Researcher: How does a binder hold a site that combines a strand's backbone hydrogen bonds with both oily and charged side chains? The target is a YCII-related domain-containing protein: MQFLILGKDGKDEKAAERRLAVREQHLKLGDEMEESGERWYGCVMLDEDGKMVGSMAVMDFPSVRELNTWLEKEPYVVGKVWETVEVFKCNVKRPWKFNRPQSFFEEREKFLKK

The starting design is an 87-residue minibinder: GKVVKEYIYKFDGTTITVKIFDDGMVKVIVDSPKAYTTYIFRKEGNENAVEDLEEYLESRNIFDEFELVFKIEELGFDHIEMRIDYR

A model of the two together, with the target as the first chain:
């Protein structure tokens, strides 16, 4: 299942400091999940001054339970960077444009049989 | 749609509210010390999904958000959206 995820940063004076403090861990997890096929796309959201104020991701999980498990480990959640997270189930157009390894499809076959 | 049944569970500073609507929509609200979370589900494919959910909710105390959400999906509801407001 594909999900659109919107994380909004806090608006307090220390919000940018919290993002910076865990940004390398966030990027590392994102790269790992992209390599495994779970993270398809993402960007940082900017305000009118070009300041980072949030994150967008398109991700694929077998169910919302696996998505919640990811959020428990997500550095921007653990480090209190995102004040709000919104998740929408979606149908991503042209899914063949996103690289996913054979192991991704093999793991999803196991979920479909259960 | 209109709420036709409501279930409320309280434990350890958390309140879980399950609202069942007349059109087969289900809203779950989890108000905890760490976050205020809402889930929206819609009935899919299982004619008895609402009745099965009502039986589940009436037969036990609910104190695990992730197990509840997984059970709702297992009973034939489709997850539509979630929002988390962290404290």
């Amino acid at each position: 299942m594909q999900f659109l995820i919107l994380g909004k940063d806090g608006k307090d004076e220390k919000a940018a400091e919290r993002r910076l403090a865990v940004r390398e861990q966030h990027l590392k997890l994102g790269d790992e999940m992209e390599e495994s096929g779970e993270r398809w796309y993402g960007c940082v959201m900017l305000d009118e001054d070009g300041k980072m104020v949030g994150s967008m991701a398109v991700m694929d999980f077998p169910s919302v339970r696996e998505l919640n498990t990811w959020l428990e480990k997500e550095p921007y959640v653990v480090g209190k960077v995102w004040e709000t997270v919104e998740v929408f189930k979606c149908n991503v157009k042209r899914p063949w444009k996103f690289n996913r390894p054979q192991s991704f499809f093999e793991e999803r076959e196991k979920f479909l049989k259960k | 749609g209109k709420v036709v049944k409501e279930y409320i569970y309280k434990f350890d500073g958390t309140t879980i509210t399950v609202k069942i609507f007349d059109d087969g929509m289900v809203k779950v609200i989890v108000d905890s010390p760490k976050a205020y979370t809402t889930y929206i589900f819609r009935k899919e494919g299982n004619e008895n999904a609402v009745e099965d959910l009502e039986e589940y909710l009436e037969s036990r105390n609910i104190f695990d958000e992730f197990e509840l959400v997984f059970k709702i999906e297992e009973l034939g509801f489709d997850h539509i959206e979630m929002r988390i407001d962290y404290r």

Modeller: The binder's fifth strand pairs with a target strand, while its second helix lies against a target helix. Every structure and outcome here is computed, not measured.

Researcher: In the first round, would E81W with I84Y help or hurt the interaction?

Modeller: Neither, really, by prediction. On the pairing strand, W81 keeps its contact with target F88 and adds a hydrogen bond to target E86, while Y84 reaches target N68 and L71. But binder R83 loses its salt bridge and binder D85 its hydrogen bond, perhaps cancelling the gains. The start remains the running best.

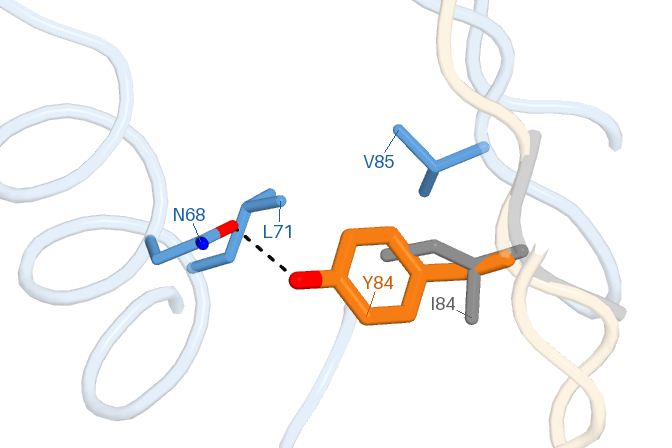
I84Y near target N68, L71 and V85, with the old side chain gray, the new one orange and target residues blue. The close-ups each come from a single predicted structure, whose polar contacts are dashed; the text goes by what most predictions agree on, which may be fewer bonds.

Researcher: Would E73H hurt the binder's grip?

Modeller: No, predicted binding holds steady. This helix position trades contact with target V64 for contact with target M1, apparently an even exchange, and the mutation is not kept.

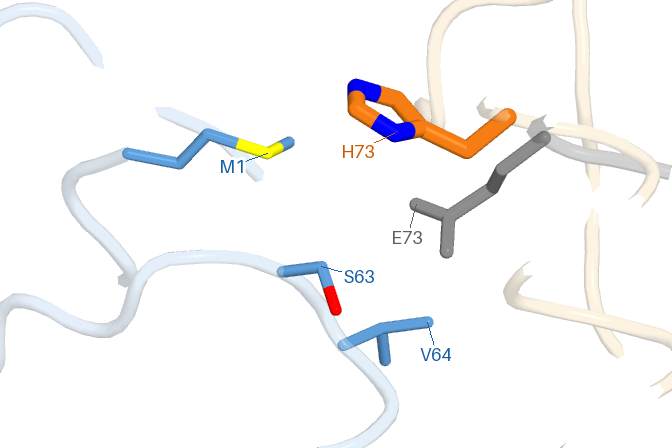
E73H beside target M1, S63 and V64.

Researcher: If the binder carried M82L, would binding get stronger?

Modeller: No, it is expected to stay about the same. Both hydrophobic residues rest against target V87 and make the same backbone hydrogen bond to it. Methionine stays.

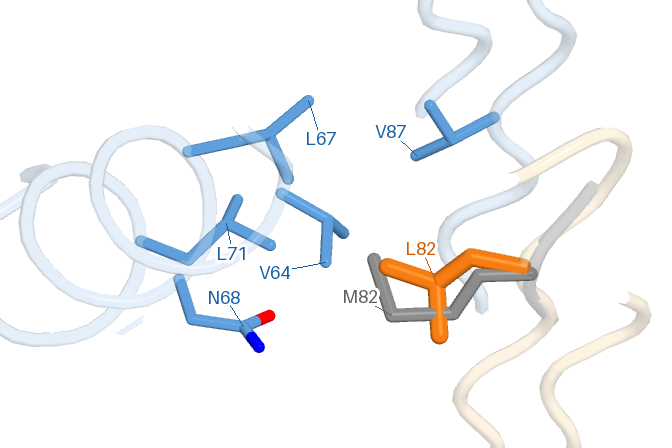
M82L among target V64, L67, L71 and V87.

Researcher: Tell me plainly whether E73V helps or harms.

Modeller: Neither, in the model. The shorter valine only grazes target V64. Binder H79 also loses contact with that residue, but binder I80 picks it up, and binder D78 adds a backbone hydrogen bond to target K89. These shifts may balance out, and the start still stands.

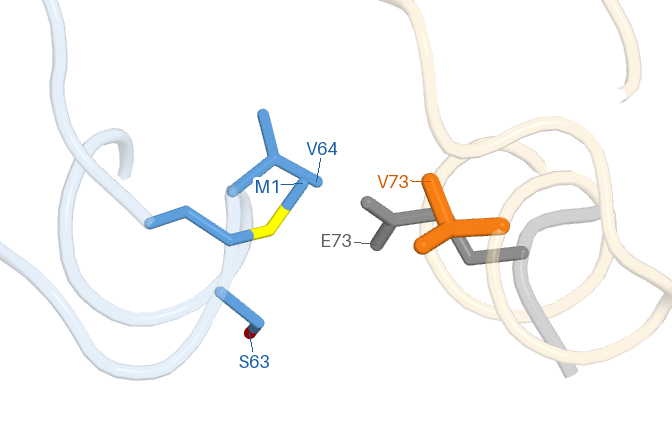
E73V near target M1, S63 and V64.

Researcher: Would F66Q with D78E help or hurt?

Modeller: Help, the prediction says. On the binder's helix, F66 lies against target N68 and E72, whereas glutamine touches target R65 and N68 and hydrogen-bonds to the latter. An amide plausibly suits this polar patch better than an oily ring. On the strand, E78 preserves the salt bridge to target K89, and binder M82 gains contact with target N68. The credit cannot be split, and both mutations enter the running best.

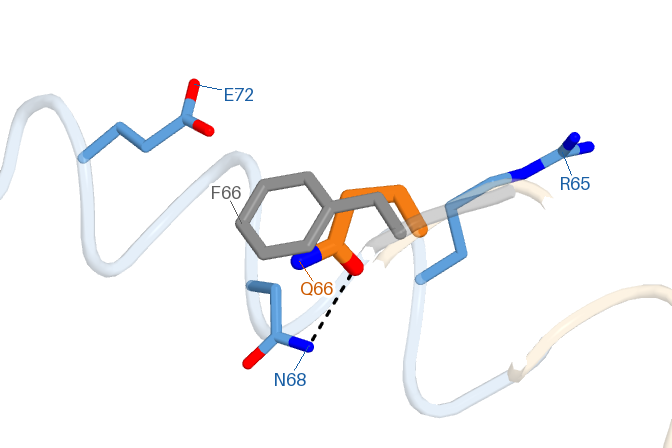
F66Q facing target R65, N68 and E72.

Researcher: Would Q66E with F70S hurt the grip?

Modeller: Yes, it is predicted to weaken binding. E66 gives up glutamine's hydrogen bond and puts a negative charge near target E72, which probably repels it. The small S70 hardly reaches target R65, where phenylalanine rests, and binder V69 loses target V64. Either mutation could be responsible, and neither is kept.

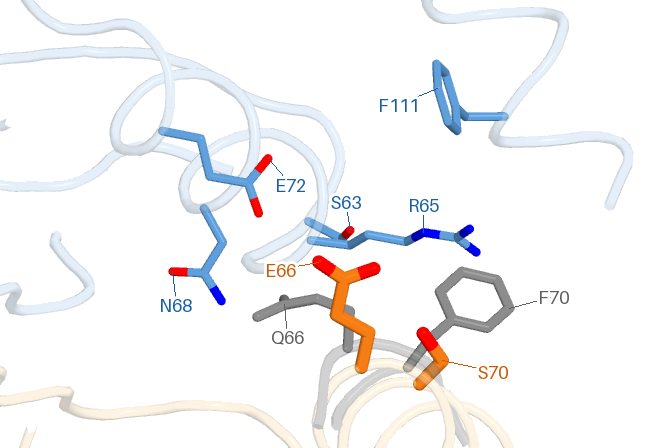
Q66E and F70S near target R65, N68 and E72.

Researcher: With H79Q, would binding get stronger?

Modeller: No, modelled binding weakens instead. This strand position still touches target V64, but binder Y39 loses its hydrogen bond to target N68, binder Q66 stops packing there, and binder V69 loses target V64. The cost may therefore be indirect.

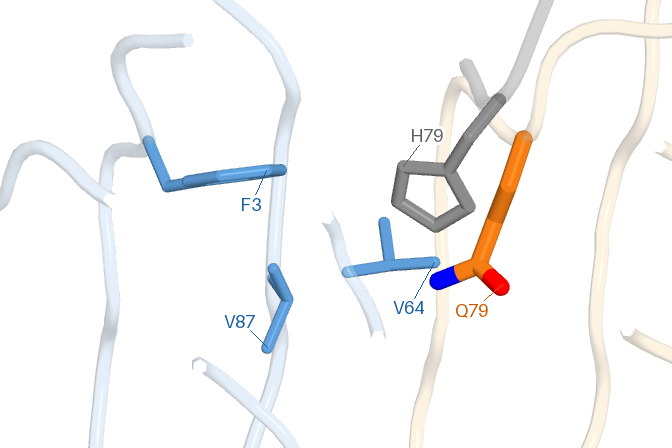
H79Q beside target F3, V64 and V87.

Researcher: Plainly, does D85L help or harm?

Modeller: It harms predicted binding. Aspartate on the pairing strand hydrogen-bonds to target T84, while leucine cannot and merely brushes target E83 and T84. Binder R83 also loses its packing on that threonine, though binder I84 gains some on target V85. The spot seems ill suited to an oily side chain.

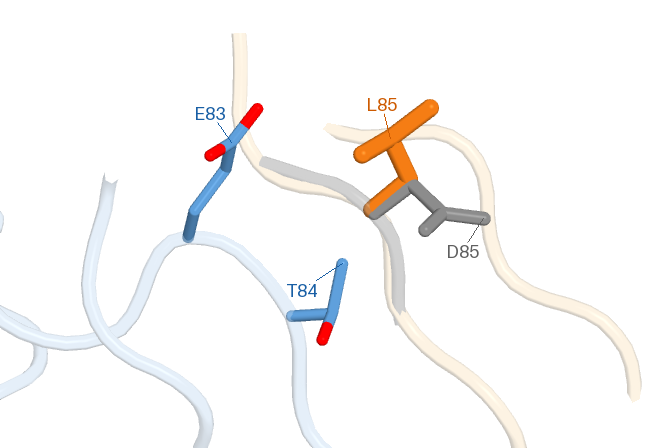
D85L beside target E83 and T84.

Researcher: Would Y86V help or hurt?

Modeller: Hurt, and badly, in the prediction. At the end of the binder's strand, tyrosine lies across target V77, E83 and V85. Valine keeps the backbone hydrogen bond and packing with target E83 but reaches neither target valine, suggesting that the ring's hydrophobic contact matters greatly.

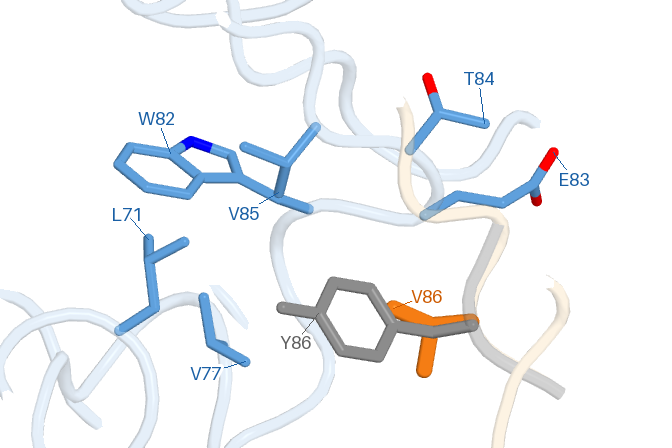
Y86V near target V77, E83 and V85.

Researcher: Would Y86P hurt the grip?

Modeller: Yes, predicted binding is far weaker. No reliable bound arrangement emerges, so there are no new contacts to read. Proline lacks both the aromatic ring and a backbone NH, and it fits strands poorly, any of which could contribute.

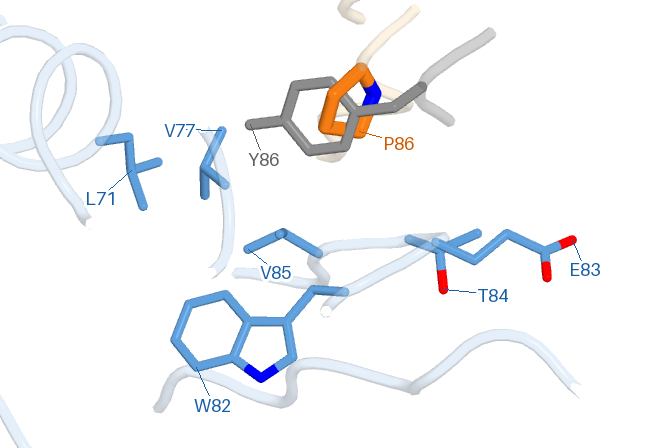
Y86P with target V77, E83 and V85.

Researcher: If the binder carried H79S, would it bind more strongly?

Modeller: No, computed binding stays about the same. Serine, like histidine, touches target V64. Binder E78 gains contact with target M1, while binder V69 and R83 lose packing on target V64 and E86, respectively. The histidine ring appears dispensable, but the running best is unchanged.

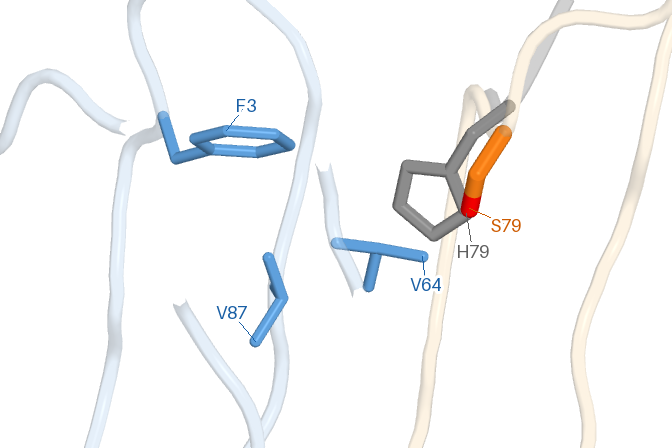
H79S beside target F3, V64 and V87.

Researcher: Tell me whether Y86R helps or harms.

Modeller: It harms predicted binding severely, and the binder cannot be placed with confidence. Arginine is large, so size alone seems insufficient. Its charged tip is probably a poor substitute for a ring against target V77 and V85.

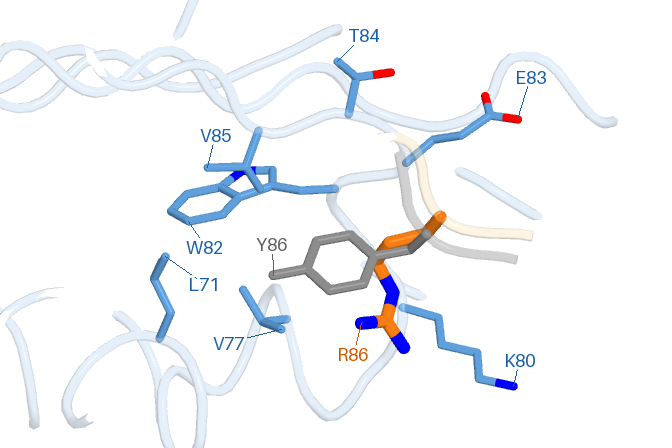
Y86R near target V77, K80, E83 and V85.

Researcher: Would F70Y with D85N help or hurt?

Modeller: Hurt, according to the model. Y70 still leans on target R65, and N85 still hydrogen-bonds to target T84. Binder V69 loses target V64, but that also happens with H79S at no net cost. The contacts do not explain this round or show which mutation is responsible.

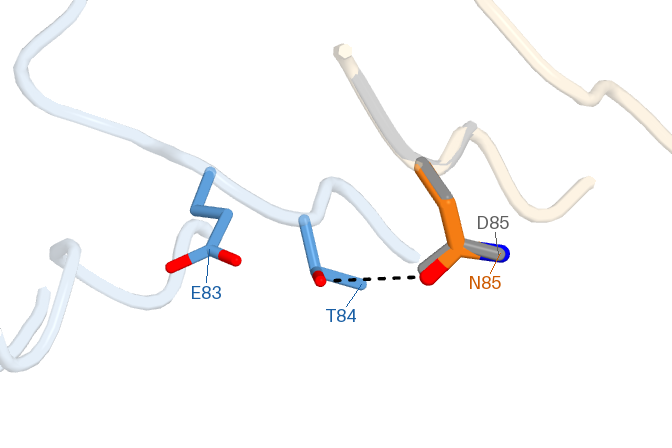
D85N beside target E83 and T84.

Researcher: Would H79L hurt the grip?

Modeller: No, it is predicted to improve it. Leucine keeps the contact with target V64, and binder E73 settles against target S63 and V64, hydrogen-bonding to the valine's backbone, while binder M82 and R83 lose some packing. Since glutamine fares worse than histidine and serine about the same, a hydrophobic side chain probably suits this patch better than a polar one. L79 joins the running best.

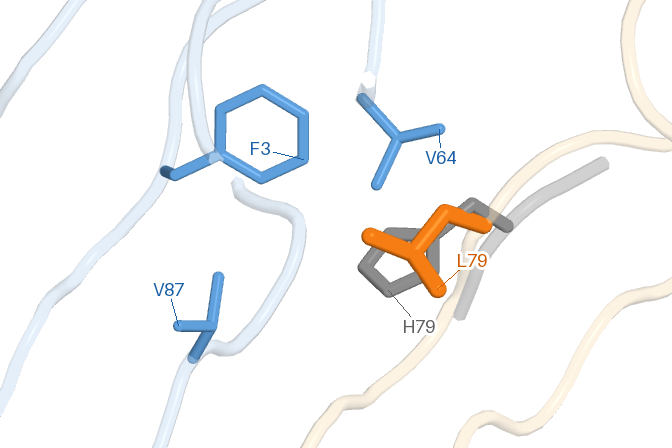
H79L beside target F3, V64 and V87.

Researcher: With E78R and E81Q, would binding get stronger?

Modeller: No, it is expected to stay about the same. R78 gives up the salt bridge to target K89 and lies against target M1, while Q81 keeps the contact with target F88. That bridge appears replaceable, at least in this pairing. Neither mutation is carried forward.

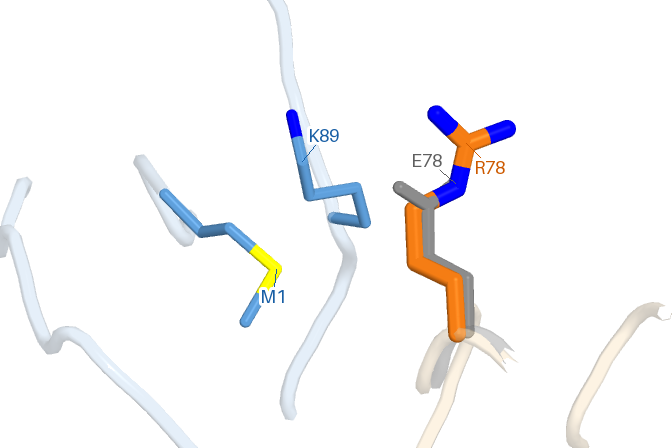
E78R near target M1 and K89.

Researcher: Plainly, does F70D help or harm?

Modeller: It helps predicted binding. Phenylalanine only rests against target R65, whereas aspartate forms a salt bridge with it, and binder Q66 gains contact with the same arginine. Binder Y39 loses contact with target V64, but matching the charge seems to outweigh that. D70 enters the running best.

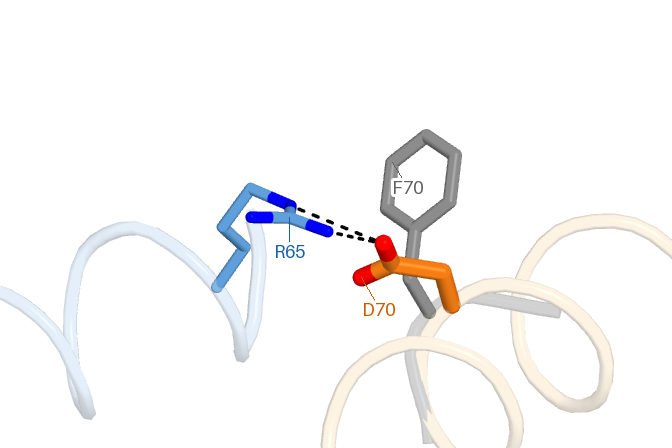
F70D facing target R65.

Researcher: Would E78M with M82F help or hurt?

Modeller: Hurt, by prediction. M78 still touches target K89 but cannot form the salt bridge. F82 keeps methionine's contacts with target L67 and V87 and adds target L71. The lost charge or the bulkier ring could be the cause, though the round with E78R tolerates losing that bridge. Added contact does not guarantee a better fit.

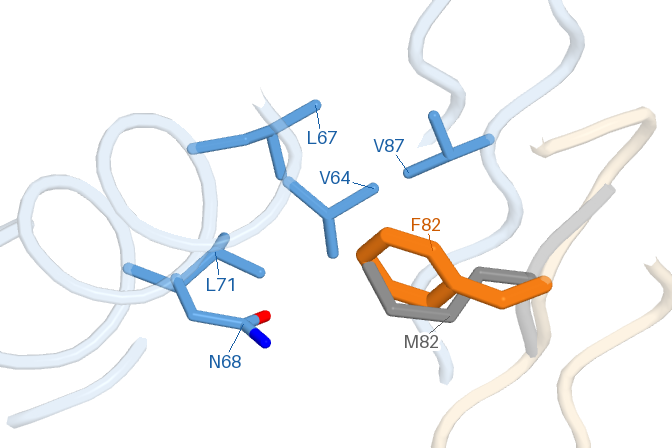
M82F among target L67, L71 and V87.

Researcher: Would D70E hurt the grip?

Modeller: Yes, modelled binding weakens. Glutamate keeps the salt bridge and also presses against target R65, while binder Q66 shifts its packing from that arginine to target N68, and binder Y39 regains target V64. The contacts give no clear cause, although the extra carbon may make the geometry less favorable.

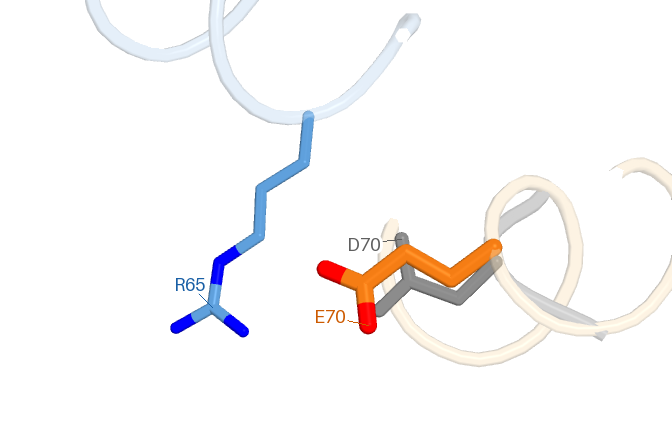
D70E facing target R65.

Researcher: Which design ranks best overall?

Modeller: The one carrying F66Q, F70D, D78E and H79L. Its interface is confidently modelled, and it is predicted to bind far better than the start: GKVVKEYIYKFDGTTITVKIFDDGMVKVIVDSPKAYTTYIFRKEGNENAVEDLEEYLESRNIFDEQELVDKIEELGFELIEMRIDYR

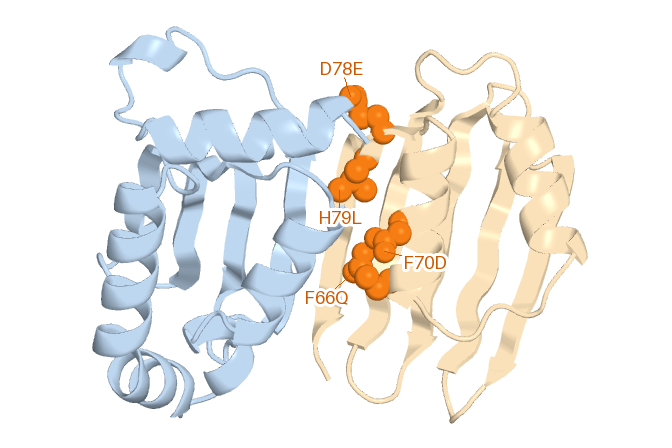
The final complex, with the target pale blue, the binder pale orange and side chains that differ from the start as orange spheres.

Researcher: So what does this target want from a binder?

Modeller: The predictions favor a paired strand, with binder I80, M82, I84 and Y86 making backbone hydrogen bonds to target K89, V87, V85 and E83, respectively. Along it, they favor tyrosine at 86 to cover target V77 and V85, leucine at 79 against target F3 and V64, and aspartate at 85 to hydrogen-bond with target T84. Methionine or leucine serves at 82.

On the binder's helix, the favored design meets polar residues with polar partners: a short acid at 70 for target R65, and glutamine at 66, which arrives together with E78, for target N68. Binder positions 73 and 81 appear more tolerant.

Above all, the predictions argue against replacing binder Y86 with something small, charged or strand-breaking. They also disfavor leucine at 85, glutamine at 79, a longer acid at 70 and, less certainly, a negative charge close to target E72.